The binder covers a surface of a Bradyrhizobium DUF6894 domain-containing protein where a helix lies beside strands and an acid-rich loop. It is a 124-residue nanobody, numbered sequentially rather than by an antibody scheme, with binding loops CDR1, CDR2 and CDR3.

Target sequence: MTAKDAATPRYYFDLRDDTGVALDEEGLELSGPRAVQAEAAKSVADMARDAVLSAPLTGGRQEMAIDVRDAGGPVMQVTFCFEIESFTSRSHSRDH

Starting binder: EVQLLESGGGEVQPGGSLRLSCAASGFTIRRHAMSWYRQAPGKQREWVSIISPFGHTEYAESVKGRFTISRDNAKNTLYLQMSSLRAEDTAVYYCARRSRSGGGYDPYVEPDYWGQGTLVTVKP

The predicted pose of the binder on its target:
Amino acid sequence: MTAKDAATPRYYFDLRDDTGVALDEEGLELSGPRAVQAEAAKSVADMARDAVLSAPLTGGRQEMAIDVRDAGGPVMQVTFCFEIESFTSRSHSRDH
Amino acid sequence: EVQLLESGGGEVQPGGSLRLSCAASGFTIRRHAMSWYRQAPGKQREWVSIISPFGHTEYAESVKGRFTISRDNAKNTLYLQMSSLRAEDTAVYYCARRSRSGGGYDPYVEPDYWGQGTLVTVKP
């Protein structure tokens, strides 16, 4: 392995939701903050699609996150929040 | 070290059922999208099913309604319950871990780890 591979920091992208945290035990070697943000964005996109597809059609508000950490501890958190509203049970208070 | 070990294959009569297992080690199975693939003699390996970290499942059209993917997070194990088996289901079945980045359900994202496979034979 080259010296530049040894200098690349490793970041861990844990999945968090209301049932707990799924730890990323392997992580990824990424060259800087822009690469970390890009990877978190890709993970959020997958997570958001997955969460919406798994949600009840009339489910309430849900919140989930990607928790990014490195050897020194927490680095960033990217949070995604959504709600699926059913118009067949729409609250009349919204009409007032 | 990431390892995937399939079991539960065998011979079965048409219309029969089998449950395949895939014991995972070296990573938390819930953190990754997990999938089953199969390869029949003389054919290309084809995707069968996927389960996402949050429990969403999808199936190839050819197995929909007959196969069920599931996992047991406490046992770190992936399953494929197969029922109403047909001769066309004869194949080596592979457990695979999908790459995490940007492609949970994208068919163009290749798995990063594969098991050794388990043979399912549906008798004529």

Nothing here is measured: structures and outcomes alike are computed predictions. Each candidate is made from the baseline, the best design so far, and compared with it. Mutated positions are always the binder's, and their contact partners the target's.

## Candidate 1

Problem: In CDR3, R100 forms a salt bridge with target D24 and touches L28, while Y105 lies against R49 and hydrogen-bonds to D50. Does R to T at position 100, with Y to G at 105, strengthen or weaken the complex?

Solution: It greatly weakens the predicted complex, leaving no reliable pose. Losing the charge, the ring or both could be responsible.

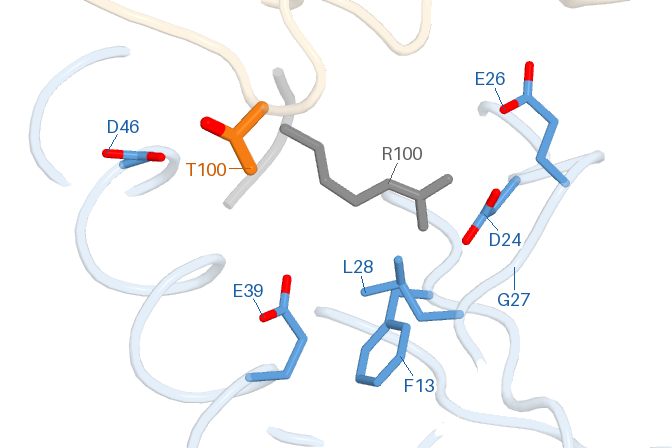
R to T at 100, overlaid on the baseline pose near target D24 and L28, with the old side chain gray, the new orange and target residues blue. These views use one predicted model apiece and draw its polar contacts as dashes; only those that persist from model to model count as bonds in the text.

## Candidate 2

Problem: F54 in CDR2 nestles among target L15, M47, D50, A51 and M64, and R97 in CDR3 pairs with E26. Is binding impaired by F to Y at position 54 with R to E at 97?

Solution: Yes, predicted binding is severely impaired, with no dependable placement. Repulsion between E97 and target E26 is a plausible cause.

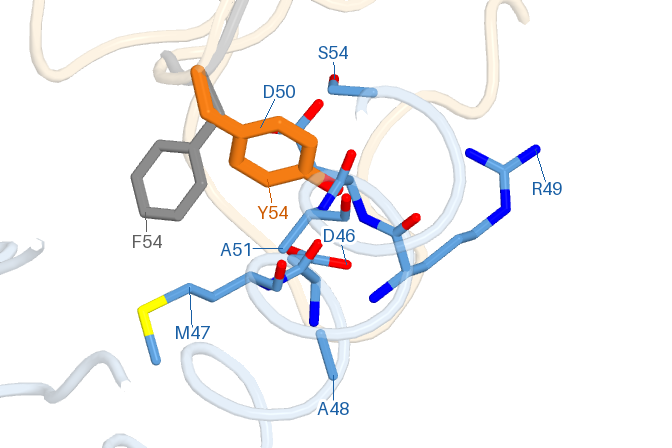
F to Y at 54, overlaid on the baseline pose near target M47 and D50.

## Candidate 3

Problem: G26 in CDR1 grazes target E25, and F54 occupies the patch around M47. Is G to Y at position 26, with F to W at 54, affinity-enhancing, affinity-reducing or affinity-neutral?

Solution: Affinity-reducing, as modelled. Y26 finds no lasting partner, and W54 retains only target L15 and M47, suggesting that the larger ring fits poorly.

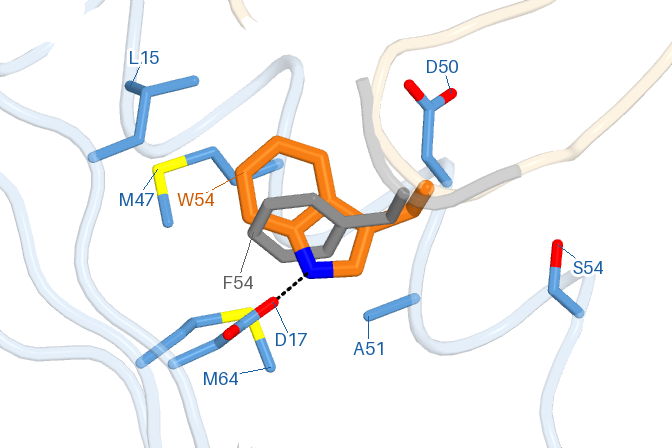
F to W at 54, beside target L15, M47 and M64.

## Candidate 4

Problem: In CDR3, S101 hydrogen-bonds to target E39, and G103 brushes D46. Evaluate S to D at position 101 with G to E at 103: better binder, worse binder or equivalent?

Solution: A far worse binder is predicted, without a settled pose. The new carboxylates probably repel the target helix's acids.

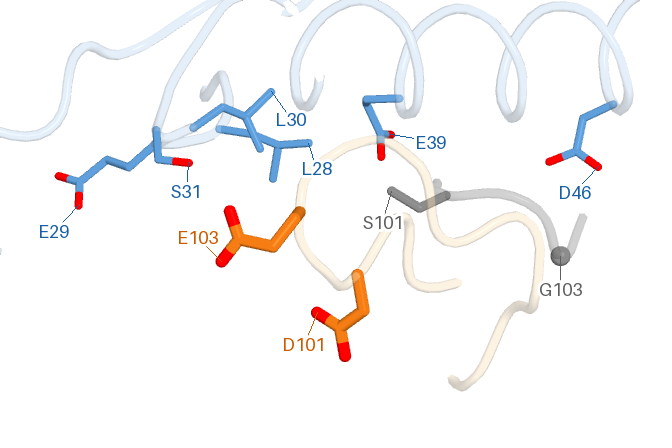
S to D at 101 and G to E at 103, overlaid on the baseline pose near target E39 and D46.

## Candidate 5

Problem: R31 in CDR1 hydrogen-bonds to the backbone of target F13 and touches L15, L23 and D24. Does R to P at position 31 strengthen or weaken the complex?

Solution: It sharply weakens the modelled complex, and the pose becomes uncertain. Proline lacks both reach and a backbone NH, and may distort the loop.

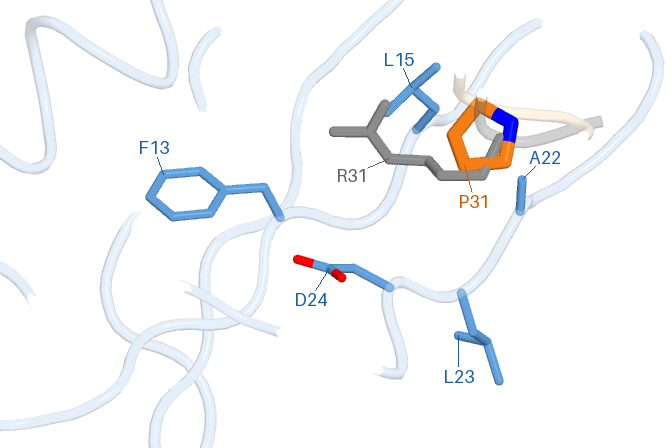
R to P at 31, near target F13, L15 and D24.

## Candidate 6

Problem: R100 pairs with target D24 and rests on L28. Is binding impaired by R to K at position 100?

Solution: Yes, predicted binding suffers badly, and no trustworthy pose emerges. Lysine keeps the charge, so arginine's longer reach or flat, hydrogen-bonding guanidinium group probably matters.

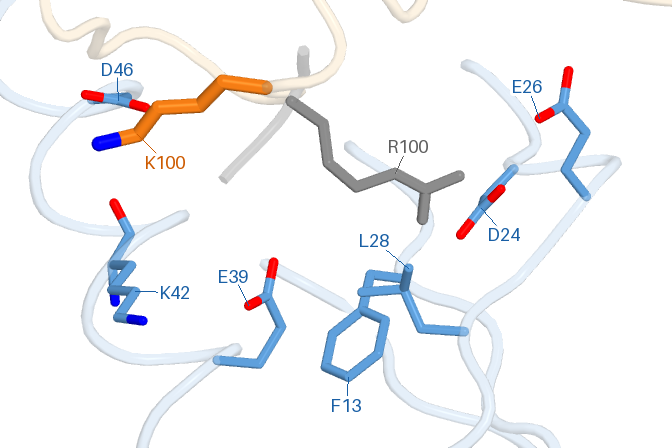
R to K at 100, overlaid on the baseline pose near target D24 and L28.

## Candidate 7

Problem: H32 in CDR1 has no regular partner, while F54 sits against target L15 and M47. How would you categorise H to Y at position 32 with F to Y at 54?

Solution: Affinity-enhancing in the prediction, so this replaces the starting design as the baseline. Y32 hydrogen-bonds to target E26. Y54 stays against L15, hydrogen-bonds to D17 and makes backbone hydrogen bonds with D50 and S54. Either new hydroxyl may help by engaging an acid.

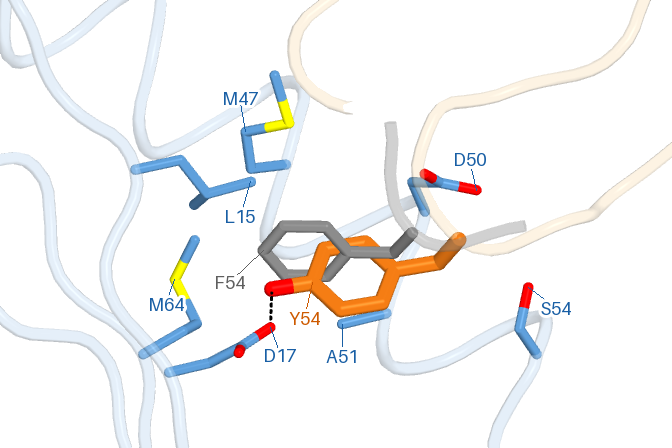
F to Y at 54, among target L15, D17 and D50.

## Candidate 8

Problem: R31 now hydrogen-bonds to target S43 and the F13 backbone, and P53 in CDR2 touches M47. Evaluate R to M at position 31 with P to H at 53: better, worse or equivalent?

Solution: A worse binder, by prediction. M31 touches target A22, while H53 meets L15, M47 and D50. Binder Y54 loses L15 and R100 loses L28, so disturbed neighbours may contribute alongside the missing arginine bonds.

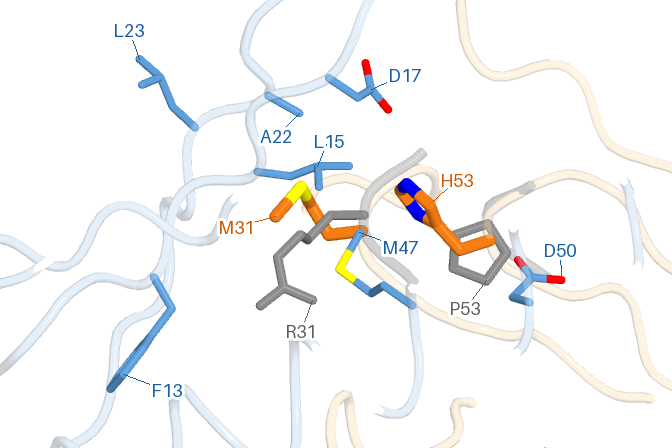
R to M at 31 and P to H at 53, near target L15, A22 and M47.

## Candidate 9

Problem: Y105 lies against target R49 and D50, hydrogen-bonding to the latter. Does Y to F at position 105 strengthen or weaken the complex?

Solution: It strengthens the predicted complex and joins the baseline. F105 contacts target D46, M47 and D50. Without its hydroxyl, the ring seems free to settle more favorably along the helix.

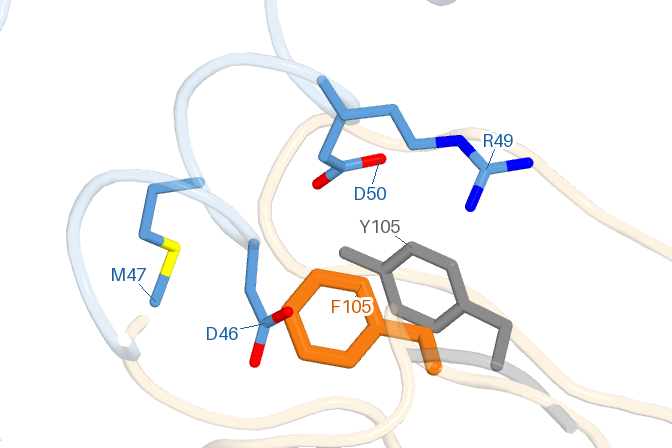
Y to F at 105, against target D46, M47, R49 and D50.

## Candidate 10

Problem: H56 in CDR2 and G102 in CDR3 make backbone hydrogen bonds with target S54 and D46, respectively. Is binding impaired by H to Y at position 56 with G to A at 102?

Solution: Yes, modelled binding is impaired. Both bonds survive and Y56 touches target L53, but binder S101 loses its packing against S43, and F105 against M47. The added methyl may displace CDR3, though neither mutation is tested alone.

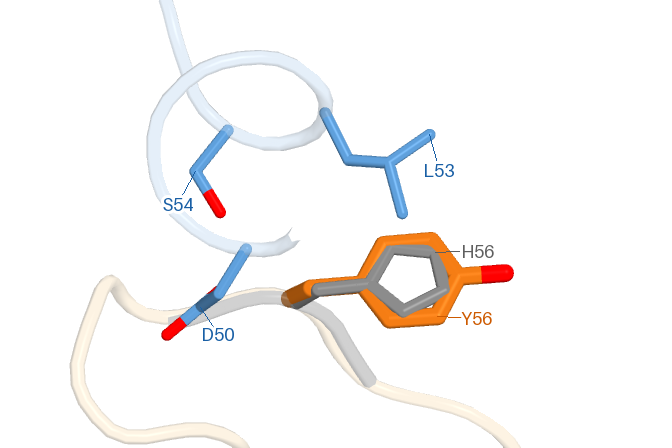
H to Y at 56, beside target L53 and S54.

## Candidate 11

Problem: P53 touches target M47, and Y54 hydrogen-bonds to D17 amid L15, D50 and A51. Categorise P to L at position 53 with Y to F at 54: enhancing, reducing or neutral?

Solution: Strongly affinity-reducing, as computed, with no credible pose. Removing the hydroxyl that engages target D17 may be costly, especially as the loop loses proline's rigidity.

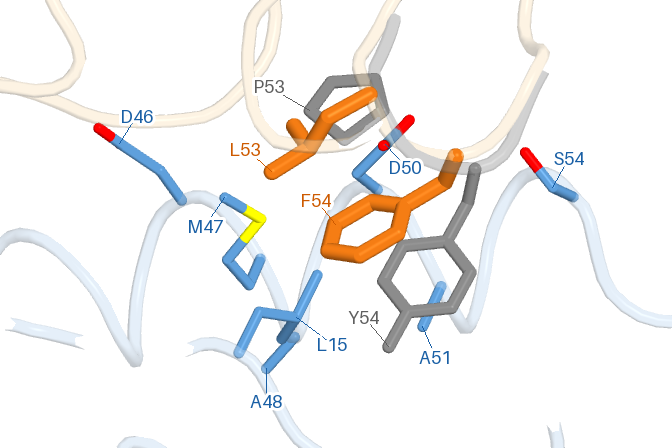
P to L at 53 and Y to F at 54, overlaid on the baseline pose near target L15, M47 and D50.

## Candidate 12

Problem: P53 rests on target M47, while S99 in CDR3 has no stable contact. Evaluate P to L at position 53 with S to R at 99: better, worse or equivalent?

Solution: About equivalent in predicted binding, so the baseline stays. L53 keeps target M47 and adds L15 and a backbone bond with D50, while R99 finds no steady partner. Losses elsewhere, including binder R31's bond to S43, may offset the gains.

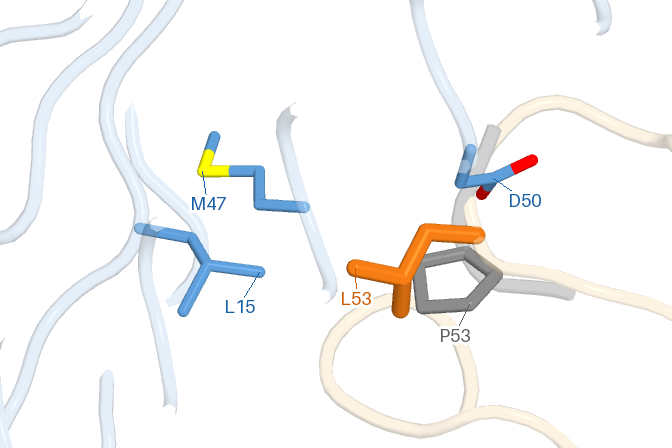
P to L at 53, beside target L15, M47 and D50.

## Candidate 13

Problem: Y54 hydrogen-bonds to target D17, and both it and H56 make backbone bonds with target S54. Does Y to F at position 54, with H to S at 56, strengthen or weaken the complex?

Solution: It greatly weakens the computed complex. F54 touches target D17 and M47 without hydrogen bonding, and S56 only skims the helix. Together with candidate 11, this points to the Y54 hydroxyl, although neither isolates it.

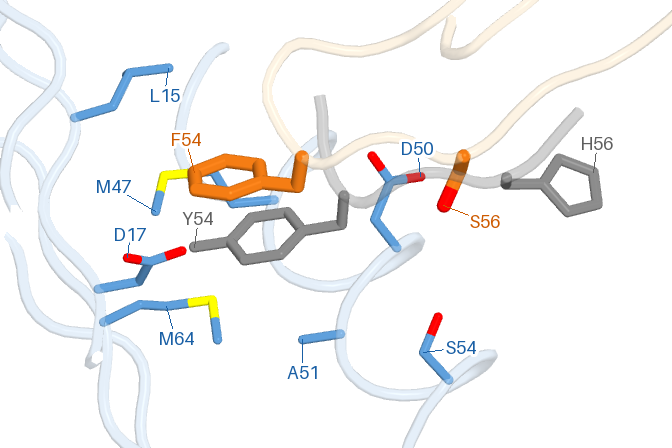
Y to F at 54 and H to S at 56, near target D17, M47 and S54.

## Candidate 14

Problem: S52 in CDR2 hydrogen-bonds to target D50, and S99 lacks a consistent partner. Is binding impaired by S to G at position 52 with S to R at 99?

Solution: Not at all; predicted binding is enhanced, and both mutations enter the baseline. G52 hardly reaches target D50 and R99 makes no lasting contact, so their own contacts do not explain the gain. Binder P53 now meets D50 and Y54 reaches M64, so glycine perhaps lets CDR2 sit closer.

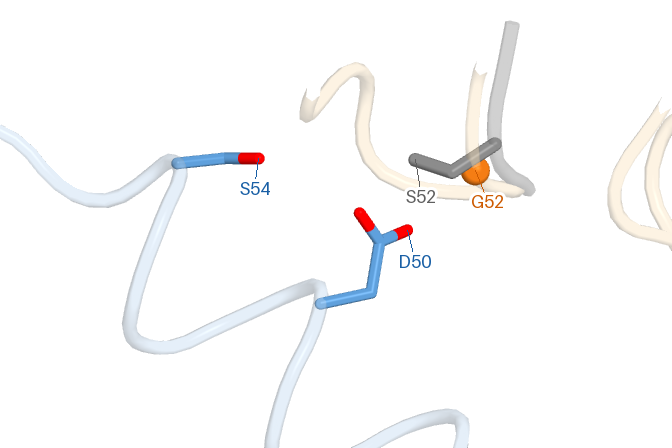
S to G at 52, near target D50 and S54.

## Candidate 15

Problem: R30 in CDR1 forms a salt bridge with target D17 and touches A22. Categorise R to E at position 30: enhancing, reducing or neutral?

Solution: Affinity-reducing, as predicted. E30 holds no steady contact, probably because target D17 repels it. Binder R31 takes over the salt bridge but gives up its bonds to F13 and S43.

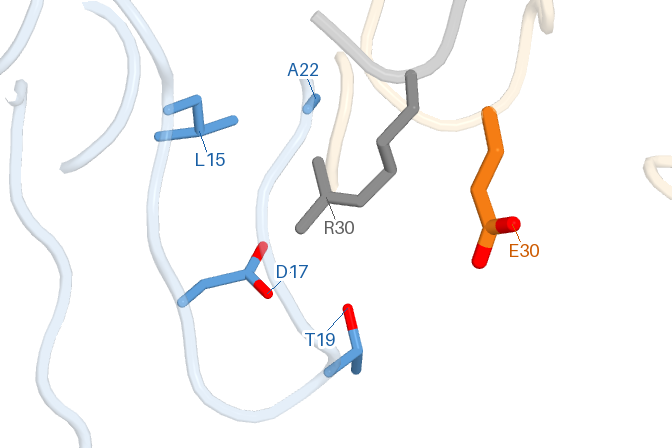
R to E at 30, near target D17 and A22.

## Candidate 16

Problem: R30 pairs with target D17, while R31 touches L15 and bonds to S43 and the F13 backbone. Evaluate R to K at position 30 with R to L at 31: better, worse or equivalent?

Solution: A roughly equivalent binder is predicted, and the baseline stands. K30 keeps the salt bridge, and L31 lies against target L15, A22 and D24. Binder R100 picks up the bonds to F13 and S43, which may compensate.

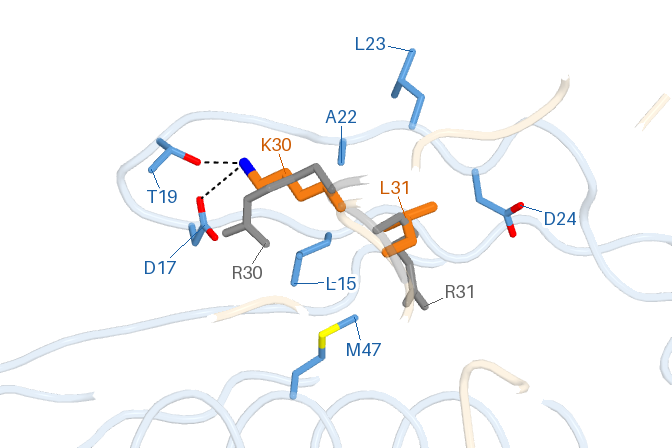
R to K at 30 and R to L at 31, near target L15, D17, A22 and D24.

## What the target wants

The best design is candidate 14, predicted to bind far better than the start. It carries H to Y at 32, S to G at 52, F to Y at 54, S to R at 99 and Y to F at 105.

Final binder: EVQLLESGGGEVQPGGSLRLSCAASGFTIRRYAMSWYRQAPGKQREWVSIIGPYGHTEYAESVKGRFTISRDNAKNTLYLQMSSLRAEDTAVYYCARRRRSGGGFDPYVEPDYWGQGTLVTVKP

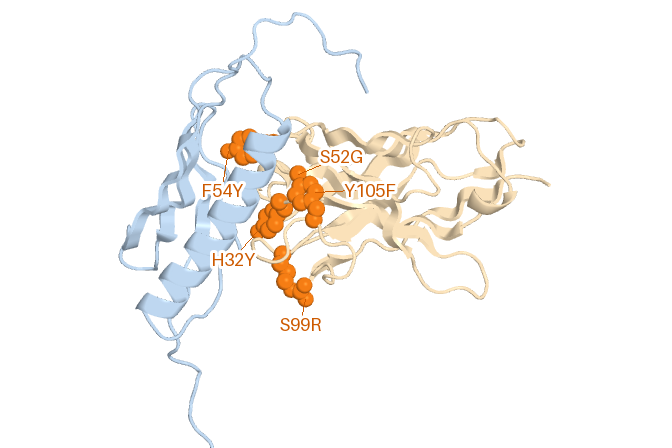
The final complex, with the target pale blue, the binder pale orange and side chains that differ from the start as orange spheres.

The predictions favor positive side chains facing the target's acidic loop: binder R30 with D17, R97 with E26 and R100 with D24. Position 100 appears to need arginine itself, whereas lysine at 30 with leucine at 31 is tolerated.

At the hydrophobic patch of target L15, M47 and M64, they favor tyrosine at binder position 54, whose ring packs while its hydroxyl reaches D17. Along the helix, they prefer phenylalanine at 105 and small, uncharged residues at 101 to 103, with histidine retained at 56. Y32, G52 and R99 arrive in paired mutations, so their individual worth is uncertain.

The predictions argue against proline at 31 and acids facing the target's acids. Less certainly, they also discourage tryptophan at 54 and added bulk at 102.